Biochemist: What are the two sequences?

Structural biologist: The target is a TNase-like domain-containing protein from Neisseriaceae: MIQKMKLTLLASMILLNACVAPEHTVPHTSSQSTTNHRESYTATVIKIADGDTITVQDNHGVTHKIRLAYIDAPETKQNYGSDSKDGLTKLISGKPVRVNVRDIDRYQREVALIEADGRDVNYRQVELGNAWHYTQYAKNQLAEDYQRYQAAMAKAKEKKLGLWSFARPQAPWDYRKQQRSKKTTSTEE

The starting design is a 64-residue minibinder: MSLTDEQLDALLERLEAMSPEERAKLPNVRMAIPMIADGNPAPAALLRLPDGTIVRRKRKPRAQ

Computed backbone of the complex, before any changes:
Amino acid sequence: MIQKMKLTLLASMILLNACVAPEHTVPHTSSQSTTNHRESYTATVIKIADGDTITVQDNHGVTHKIRLAYIDAPETKQNYGSDSKDGLTKLISGKPVRVNVRDIDRYQREVALIEADGRDVNYRQVELGNAWHYTQYAKNQLAEDYQRYQAAMAKAKEKKLGLWSFARPQAPWDYRKQQRSKKTTSTEE
Amino acid sequence: MSLTDEQLDALLERLEAMSPEERAKLPNVRMAIPMIADGNPAPAALLRLPDGTIVRRKRKPRAQ
């Protein structure tokens, strides 16, 4: 059952990906929505773990672990890690947020686009230099939003905002790789 | 294209029977079960299906 469904959907997705190449036009338009179902809800932030990880409670008292979609913030022990967390706190603490679930990761966290005050919080973290826009985390991002996040990151770099004020900022995915190498054989990832 | 309710319920039951490590190895299916107060699982789960669709499914009541 799952295998038959997987083969049918995978073939469709492969053909779409194989036909889509970076051209001079936008790869996706907002008028060509997929049949993907999306889950969204309003919630209150109850914990901010770092610059891209939070815990929220929805209007039914249910607690959700959230990973901000498309971005990667410095780890807590990295340069700018605590500042990235503080930046996220200023954007969302004490406010209702809209959680738009985009994926579920292998750690069983909800990977989501967060809105506060009608603004894209994930984007704002990149725009302020509090997080990287990371291609590996943006595979299902709409092409228009992908370009907008890239432009925001480029501008933050040019203006040396946040993490970009360091002479040699280390990407969080490189930091995590370095830490695994120092710990011996990999136990994760 | 769409799974029936019975198919989604069966998928959820099978996923719940797996360990987190077993679920992590699945290539195209993911599950998150949010929590209610103090560590009890919520009565609904979120499923990420192979086509990328996110669905909310009611969990089977009170399996031990």

All structures here are computed, and every gain or loss in binding is a prediction, not a measurement.

Biochemist: Where does the binder sit?

Structural biologist: Its three strands lie against target Glu39 and the stretch from Val101 to Glu110, while a binder loop runs alongside target Val62 to His64.

Biochemist: If the binder carried Ala44 to Tyr, in its second strand, would binding get stronger?

Structural biologist: Ala44 has no steady target contact. Yes, binding is predicted to strengthen, and this becomes the baseline. The tyrosine brushes target Asp58, Val62 and His64, probably spanning a gap alanine cannot, although the pose shifts and binder Ala42 loses its packing on Val62.

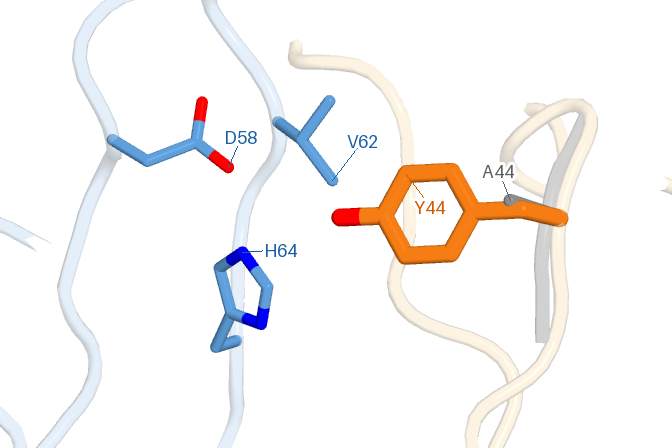
Ala44 to Tyr near target Asp58, Val62 and His64, the old binder overlaid on the new pose, with the old side chain gray, the new orange and target residues blue. Here and below, any dashes link polar atoms that lie close in one sampled model; only those that persist from model to model count as bonds in the text.

Biochemist: After Pro34 to Ala, Met35 to Ser and Ala37 to Gly, how well does it bind?

Structural biologist: In this loop, Pro34 rests on target Val62 and His64, while residues 35 and 37 make backbone hydrogen bonds to Thr63 and Gly61. The prediction is less well than before. Ser35 keeps its bond, but Ala34 only grazes the target and Gly37 lets go. A more flexible loop may outweigh new contacts at binder Ile33 and Ala42.

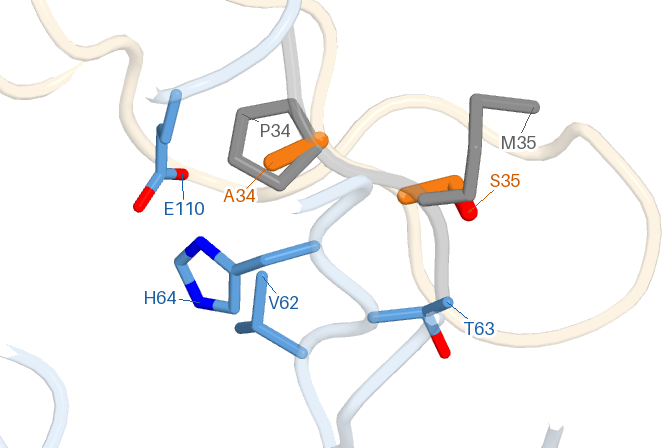
Pro34 to Ala and Met35 to Ser, with target Val62, Thr63, His64 and Glu110.

Biochemist: Would you call a mutant with Leu46 to Tyr and Thr53 to Arg stronger or weaker?

Structural biologist: Both are strand positions; Leu46 lies against target Glu39 and Glu110, and Thr53 has no steady partner in the baseline. Much weaker, as modelled. Tyr46 keeps those neighbours and adds Ile104, while Arg53 skims Thr35. The ring may be too bulky, but the contacts don't explain the loss.

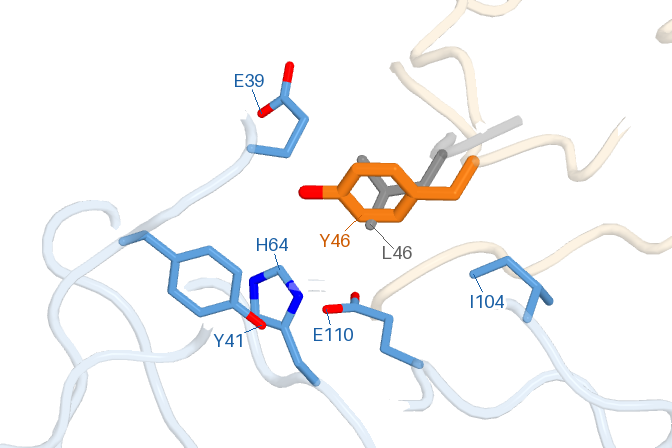
Leu46 to Tyr, with target Glu39, Tyr41, His64, Ile104 and Glu110.

Biochemist: Would Glu21 to Gln with Arg48 to Met strengthen binding?

Structural biologist: Helical Glu21 is off the interface; Arg48, in the second strand, forms a salt bridge with target Asp103 and leans on Ile104. No, predicted binding weakens sharply. Methionine keeps the packing but cannot pair with the acid, the likeliest cause since Gln21 still touches nothing.

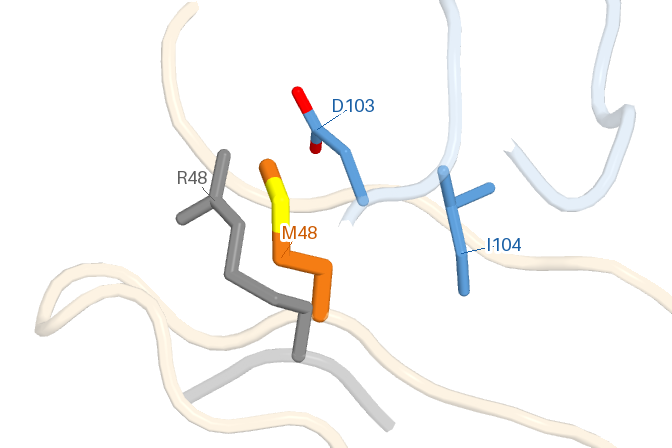
Arg48 to Met, with target Asp103 and Ile104.

Biochemist: How does it bind after Pro34 to Val, Leu46 to Ile and Ile54 to Arg?

Structural biologist: Pro34 covers target Val62 and His64, Leu46 meets Glu39 and Glu110, and Ile54, in the third strand, contacts Val101 and Asp103. Probably far less well: no reliable complex is predicted. Arginine may suit a partly nonpolar patch poorly, but any of the three could be responsible.

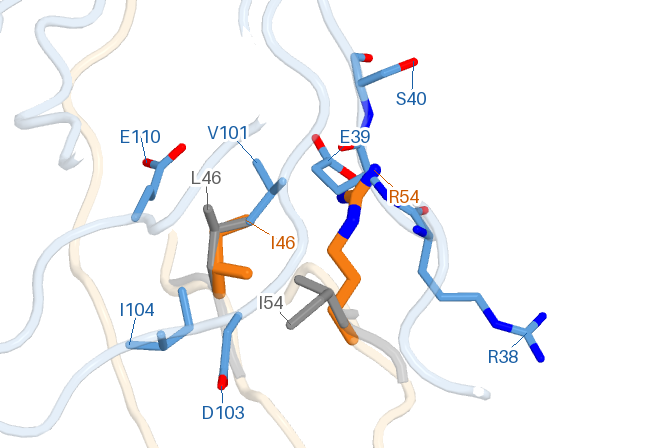
Ile54 to Arg and Leu46 to Ile, overlaid on the earlier pose near target Glu39, Val101, Asp103 and Glu110.

Biochemist: Stronger or weaker with Lys25 to His, Ala37 to Thr and Asp51 to Gln?

Structural biologist: Only Ala37 holds the target, through its backbone bond to Gly61. The prediction is much weaker, again without a dependable pose. Branched threonine might distort the loop, though the other changes could disturb the binder's fold.

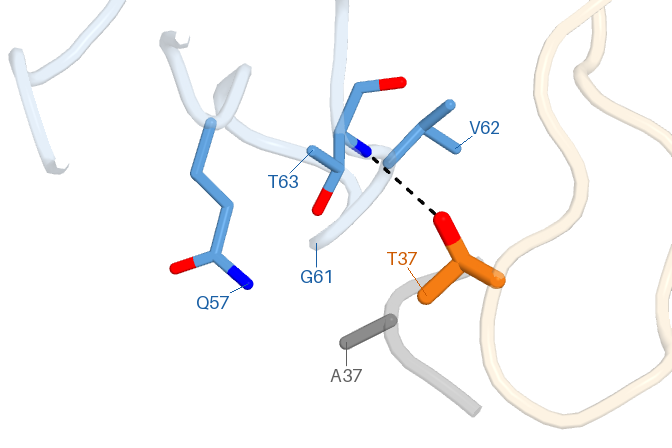
Ala37 to Thr, with target Gln57, Gly61, Val62 and Thr63.

Biochemist: If it carried just Ala32 to Phe, would binding improve?

Structural biologist: Ala32, in the first strand, nestles against target Ile104 and Gln108. No, it is expected to weaken greatly, and the binder finds no convincing placement. This single change suggests there is too little room for an aromatic ring.

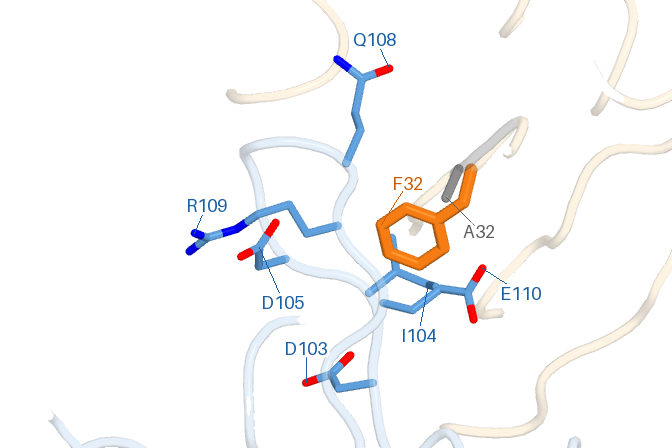
Ala32 to Phe, overlaid on the earlier pose near target Ile104, Gln108 and Arg109.

Biochemist: And after Leu3 to Met and Arg56 to Asn?

Structural biologist: Leu3, near the N-terminus, has no partner; Arg56, in the third strand, forms a salt bridge with target Glu39. It is predicted to bind about as well as before, so the baseline stays. Met3 remains free and Asn56 hardly reaches Glu39, suggesting this bridge contributes little.

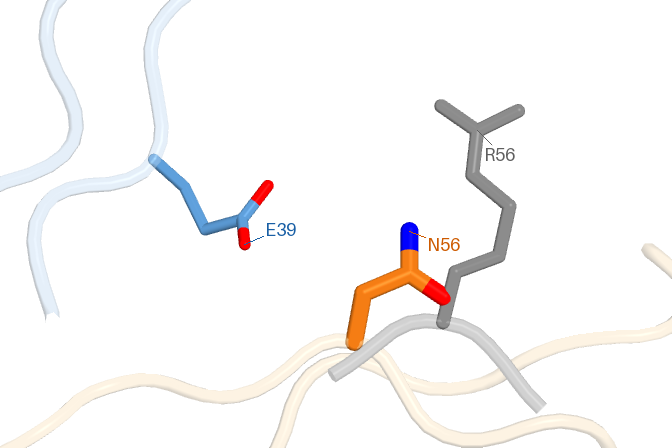
Arg56 to Asn, with target Glu39.

Biochemist: What would you call Met35 to Glu with Ile36 to Asp, stronger or weaker?

Structural biologist: Met35 bonds through its backbone to target Thr63, and Ile36 grazes Gly61. Stronger, by prediction, and both changes enter the baseline. Those loop contacts persist, and binder Arg56 settles against Glu39. The contacts offer little explanation; perhaps acids suit exposed loop positions better than greasy side chains.

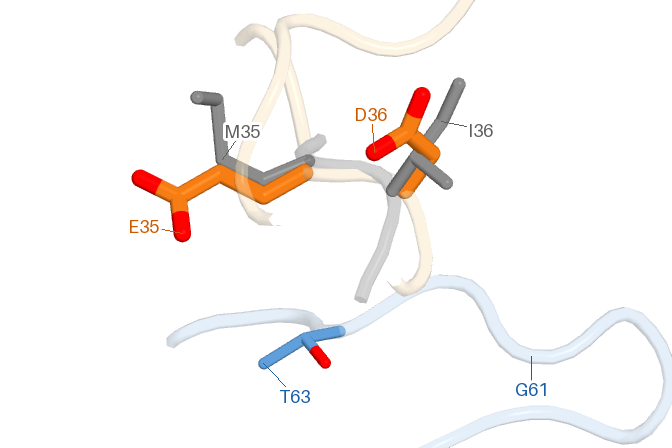
Met35 to Glu and Ile36 to Asp, with target Gly61 and Thr63.

Biochemist: Would Lys25 to Asn and Thr53 to Arg make binding stronger?

Structural biologist: Lys25, in the second helix, touches nothing steadily, and Thr53 skims target Thr34. No, predicted binding stays about the same, and neither is kept. Asn25 brushes Arg106 and Arg53 rests on Asn36. Arginine seems tolerable here, which casts suspicion on Tyr46 in the earlier pairing, though the baseline differs.

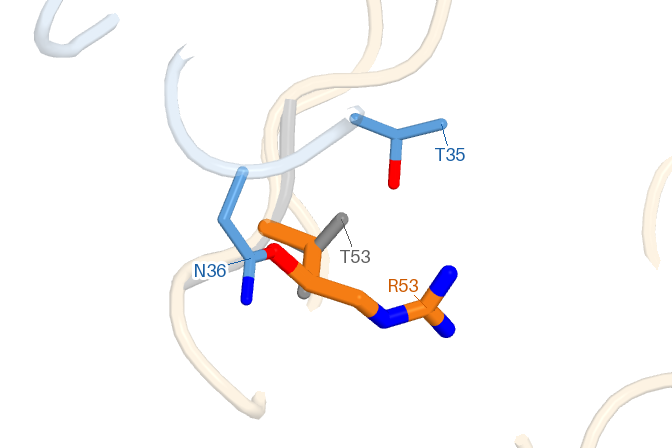
Thr53 to Arg near target Thr35 and Asn36, the old binder overlaid on the new pose.

Biochemist: How well does it bind after Thr4 to Ser, Ala10 to Glu and Ile54 to Val?

Structural biologist: The first two are off the interface; Ile54 now contacts target Glu39, Val101, Arg102 and Asp103. Less well, in the model. Ser4 and Glu10 stay clear, while the shorter valine gives up Glu39 and Arg102 and picks up Ile104, possibly a poorer fit in this pose.

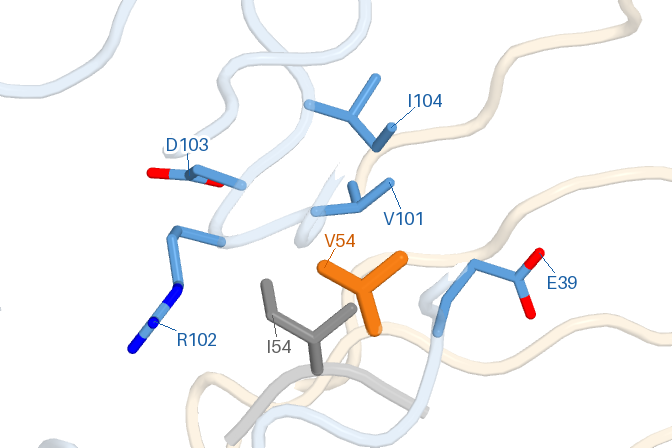
Ile54 to Val, with target Glu39 and Val101 to Ile104.

Biochemist: With Pro27 to Leu and Ala42 to Ile, is it stronger or weaker?

Structural biologist: Both are loop residues, lightly touching target Ile14 and Val62 respectively. Far weaker, as computed. Ile42 presses on Val62, but Leu27 loses contact and binder Arg56 no longer packs against Glu39. Losing proline's rigidity or adding bulk at 42 could be the cause.

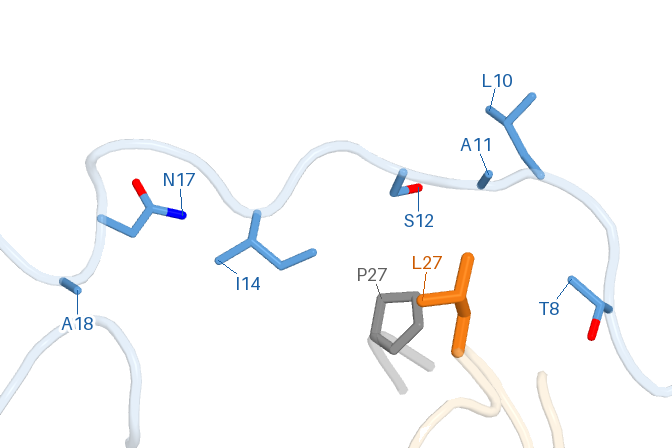
Pro27 to Leu, with target residues including Leu10, Ile14 and Ala18.

Biochemist: If it carried Leu11 to Ala, Val29 to Ala and Ala37 to Ser, would binding strengthen?

Structural biologist: Leu11, in the first helix, grazes target Leu10; in the loops, Val29 sits on Ile14 and Ala37 brushes Gly61. No, it is predicted to weaken instead. Ala11 skims Leu15, Ala29 moves to Cys19, and Ser37 makes a backbone bond to Gly61. Less hydrophobic surface against the target's helix may outweigh that bond.

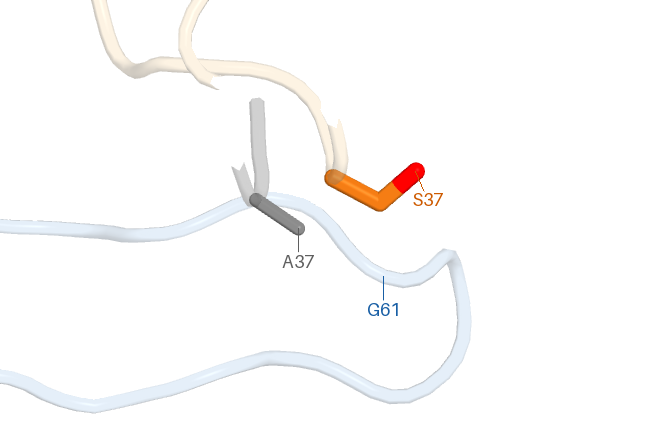
Ala37 to Ser, with target Gly61.

Biochemist: What about binding after Leu3 to Phe, Leu26 to Trp and Pro34 to Arg?

Structural biologist: Neither leucine contacts the target; Pro34 still covers Val62 and His64. Much poorer, according to the prediction. The aromatics find no partner, yet Arg34 forms salt bridges with Glu39 and Glu110 and a hydrogen bond to His64. The shifted binder gains some contacts but loses packing on target Val101, Asp103 and Gln108, so attractive charge pairs may come at the expense of overall fit.

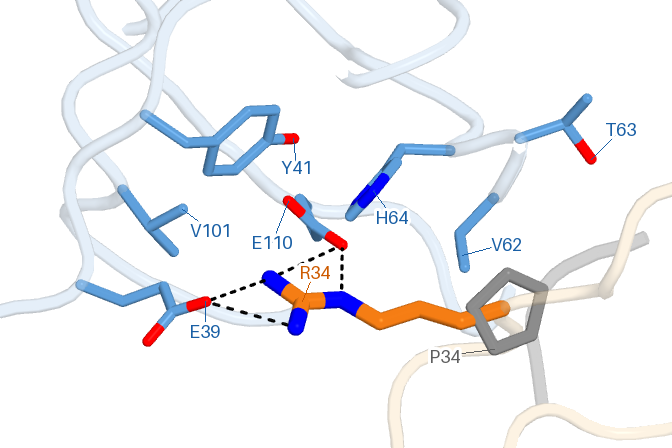
Pro34 to Arg, with target residues including Glu39, Val62, His64 and Glu110.

Biochemist: Would you call Ile54 to Val alone stronger or weaker?

Structural biologist: Ile54 spans target Glu39 and Val101 to Asp103. Weaker, in the prediction. Valine again trades Glu39 and Arg102 for Ile104, and binder Arg48 packs less on Asp103. This change could therefore account for the loss seen alongside Ser4 and Glu10.

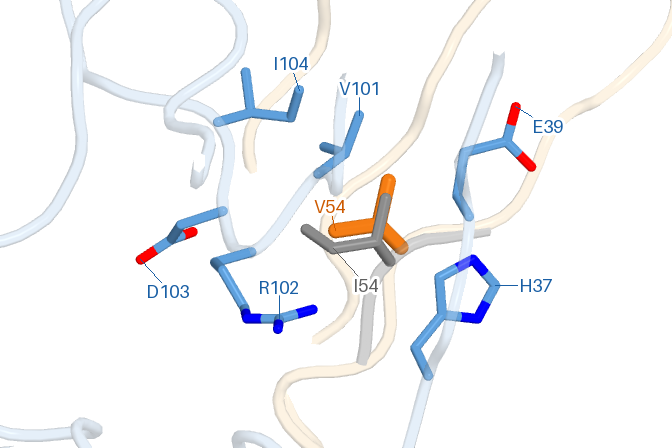
Ile54 to Val, with target His37, Glu39 and Val101 to Ile104.

Biochemist: If it carried Ala32 to Ile, Asp51 to Phe and Ile54 to Val, would binding get stronger?

Structural biologist: Ala32 meets target Ile104 and Gln108, Asp51 is a loop residue without a partner, and Ile54 is as before. Yes, predicted binding strengthens, and all three join the baseline. Ile32 extends its packing to Arg109, Phe51 stays off the target, and Val54 gains a backbone bond to Glu39. Binder Leu3 and Arg30 add hydrogen bonds to Asn36 and Ile104, and Leu11 meets Ile14. Since valine alone does worse, its companions presumably allow a better seating, perhaps with isoleucine filling space that phenylalanine overfills at 32.

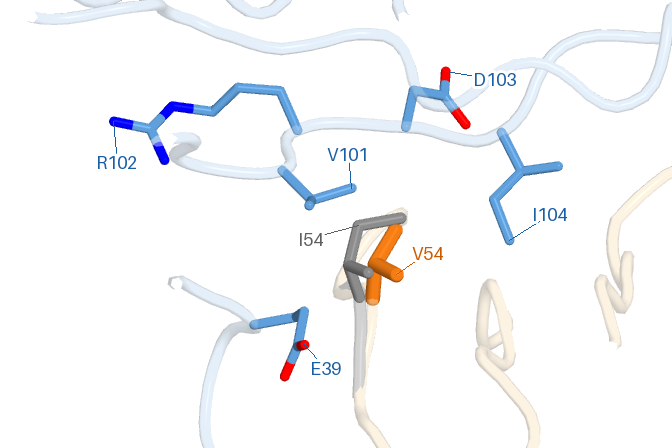
Ile54 to Val near target Glu39 and Val101 to Ile104, the old binder overlaid on the new pose.

Biochemist: How does it bind after Arg30 to Ile, Ala37 to Pro and Ala42 to Gly?

Structural biologist: Arg30, in the first strand, hydrogen-bonds to target Ile104's backbone and lies along Asp105; Ala37 grazes Gly61 and Thr63, and Ala42 rests on Val62. Far less well, the model indicates. Ile30 only brushes Ile104, the other two lose contact, and bonds to target Asn36 and Gln108 vanish. Several supports go together, so none can be singled out.

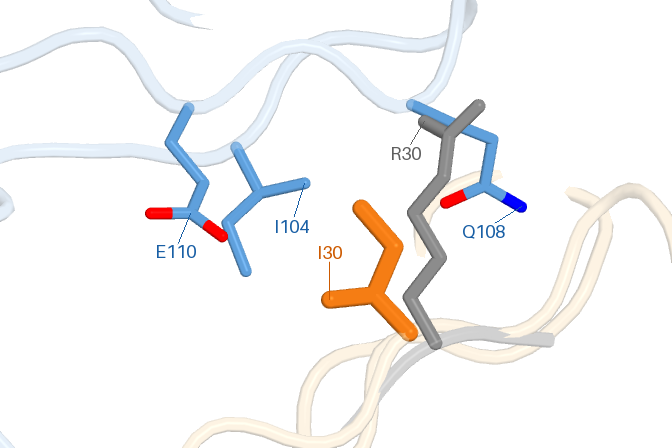
Arg30 to Ile near target Ile104, Gln108 and Glu110, the old binder overlaid on the new pose.

Biochemist: Which design comes out best overall?

Structural biologist: The one combining Ile32, Glu35, Asp36, Tyr44, Phe51 and Val54: MSLTDEQLDALLERLEAMSPEERAKLPNVRMIIPEDADGNPAPYALLRLPFGTVVRRKRKPRAQ

It is predicted to bind far better than the start, with a confidently modelled interface.

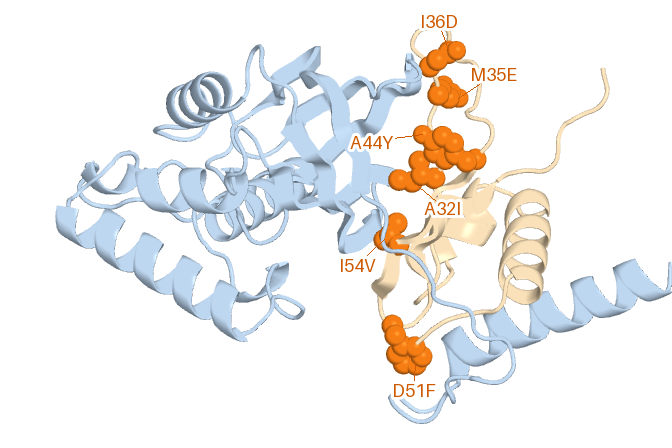
The final complex, target pale blue and binder pale orange, with side chains that differ from the start as orange spheres.

Biochemist: So what does this target want from a binder?

Structural biologist: The predictions favor aliphatic side chains on the target's strands and neighbouring Glu39: binder Ile32, Leu46 and Val54, the last only alongside its companion changes. Around them, binder Arg48 pairs with target Asp103, and Arg30 bonds to Ile104's backbone. At target His64 they favor binder Pro34 and Tyr44, whose hydroxyl finally hydrogen-bonds to Asp58 and His64. Beside these sit a small Ala42 and acids at 35 and 36, with residue 35's backbone holding target Thr63. Binder Leu11 and Pro27 add nonpolar contact with the target's helix.

They disfavor phenylalanine at binder position 32 and, less certainly because changes came in groups, tyrosine at 46, losing the charge at 48, or replacing Pro34, Ala37 or Arg30. Binder positions 53 and 56 appear more forgiving.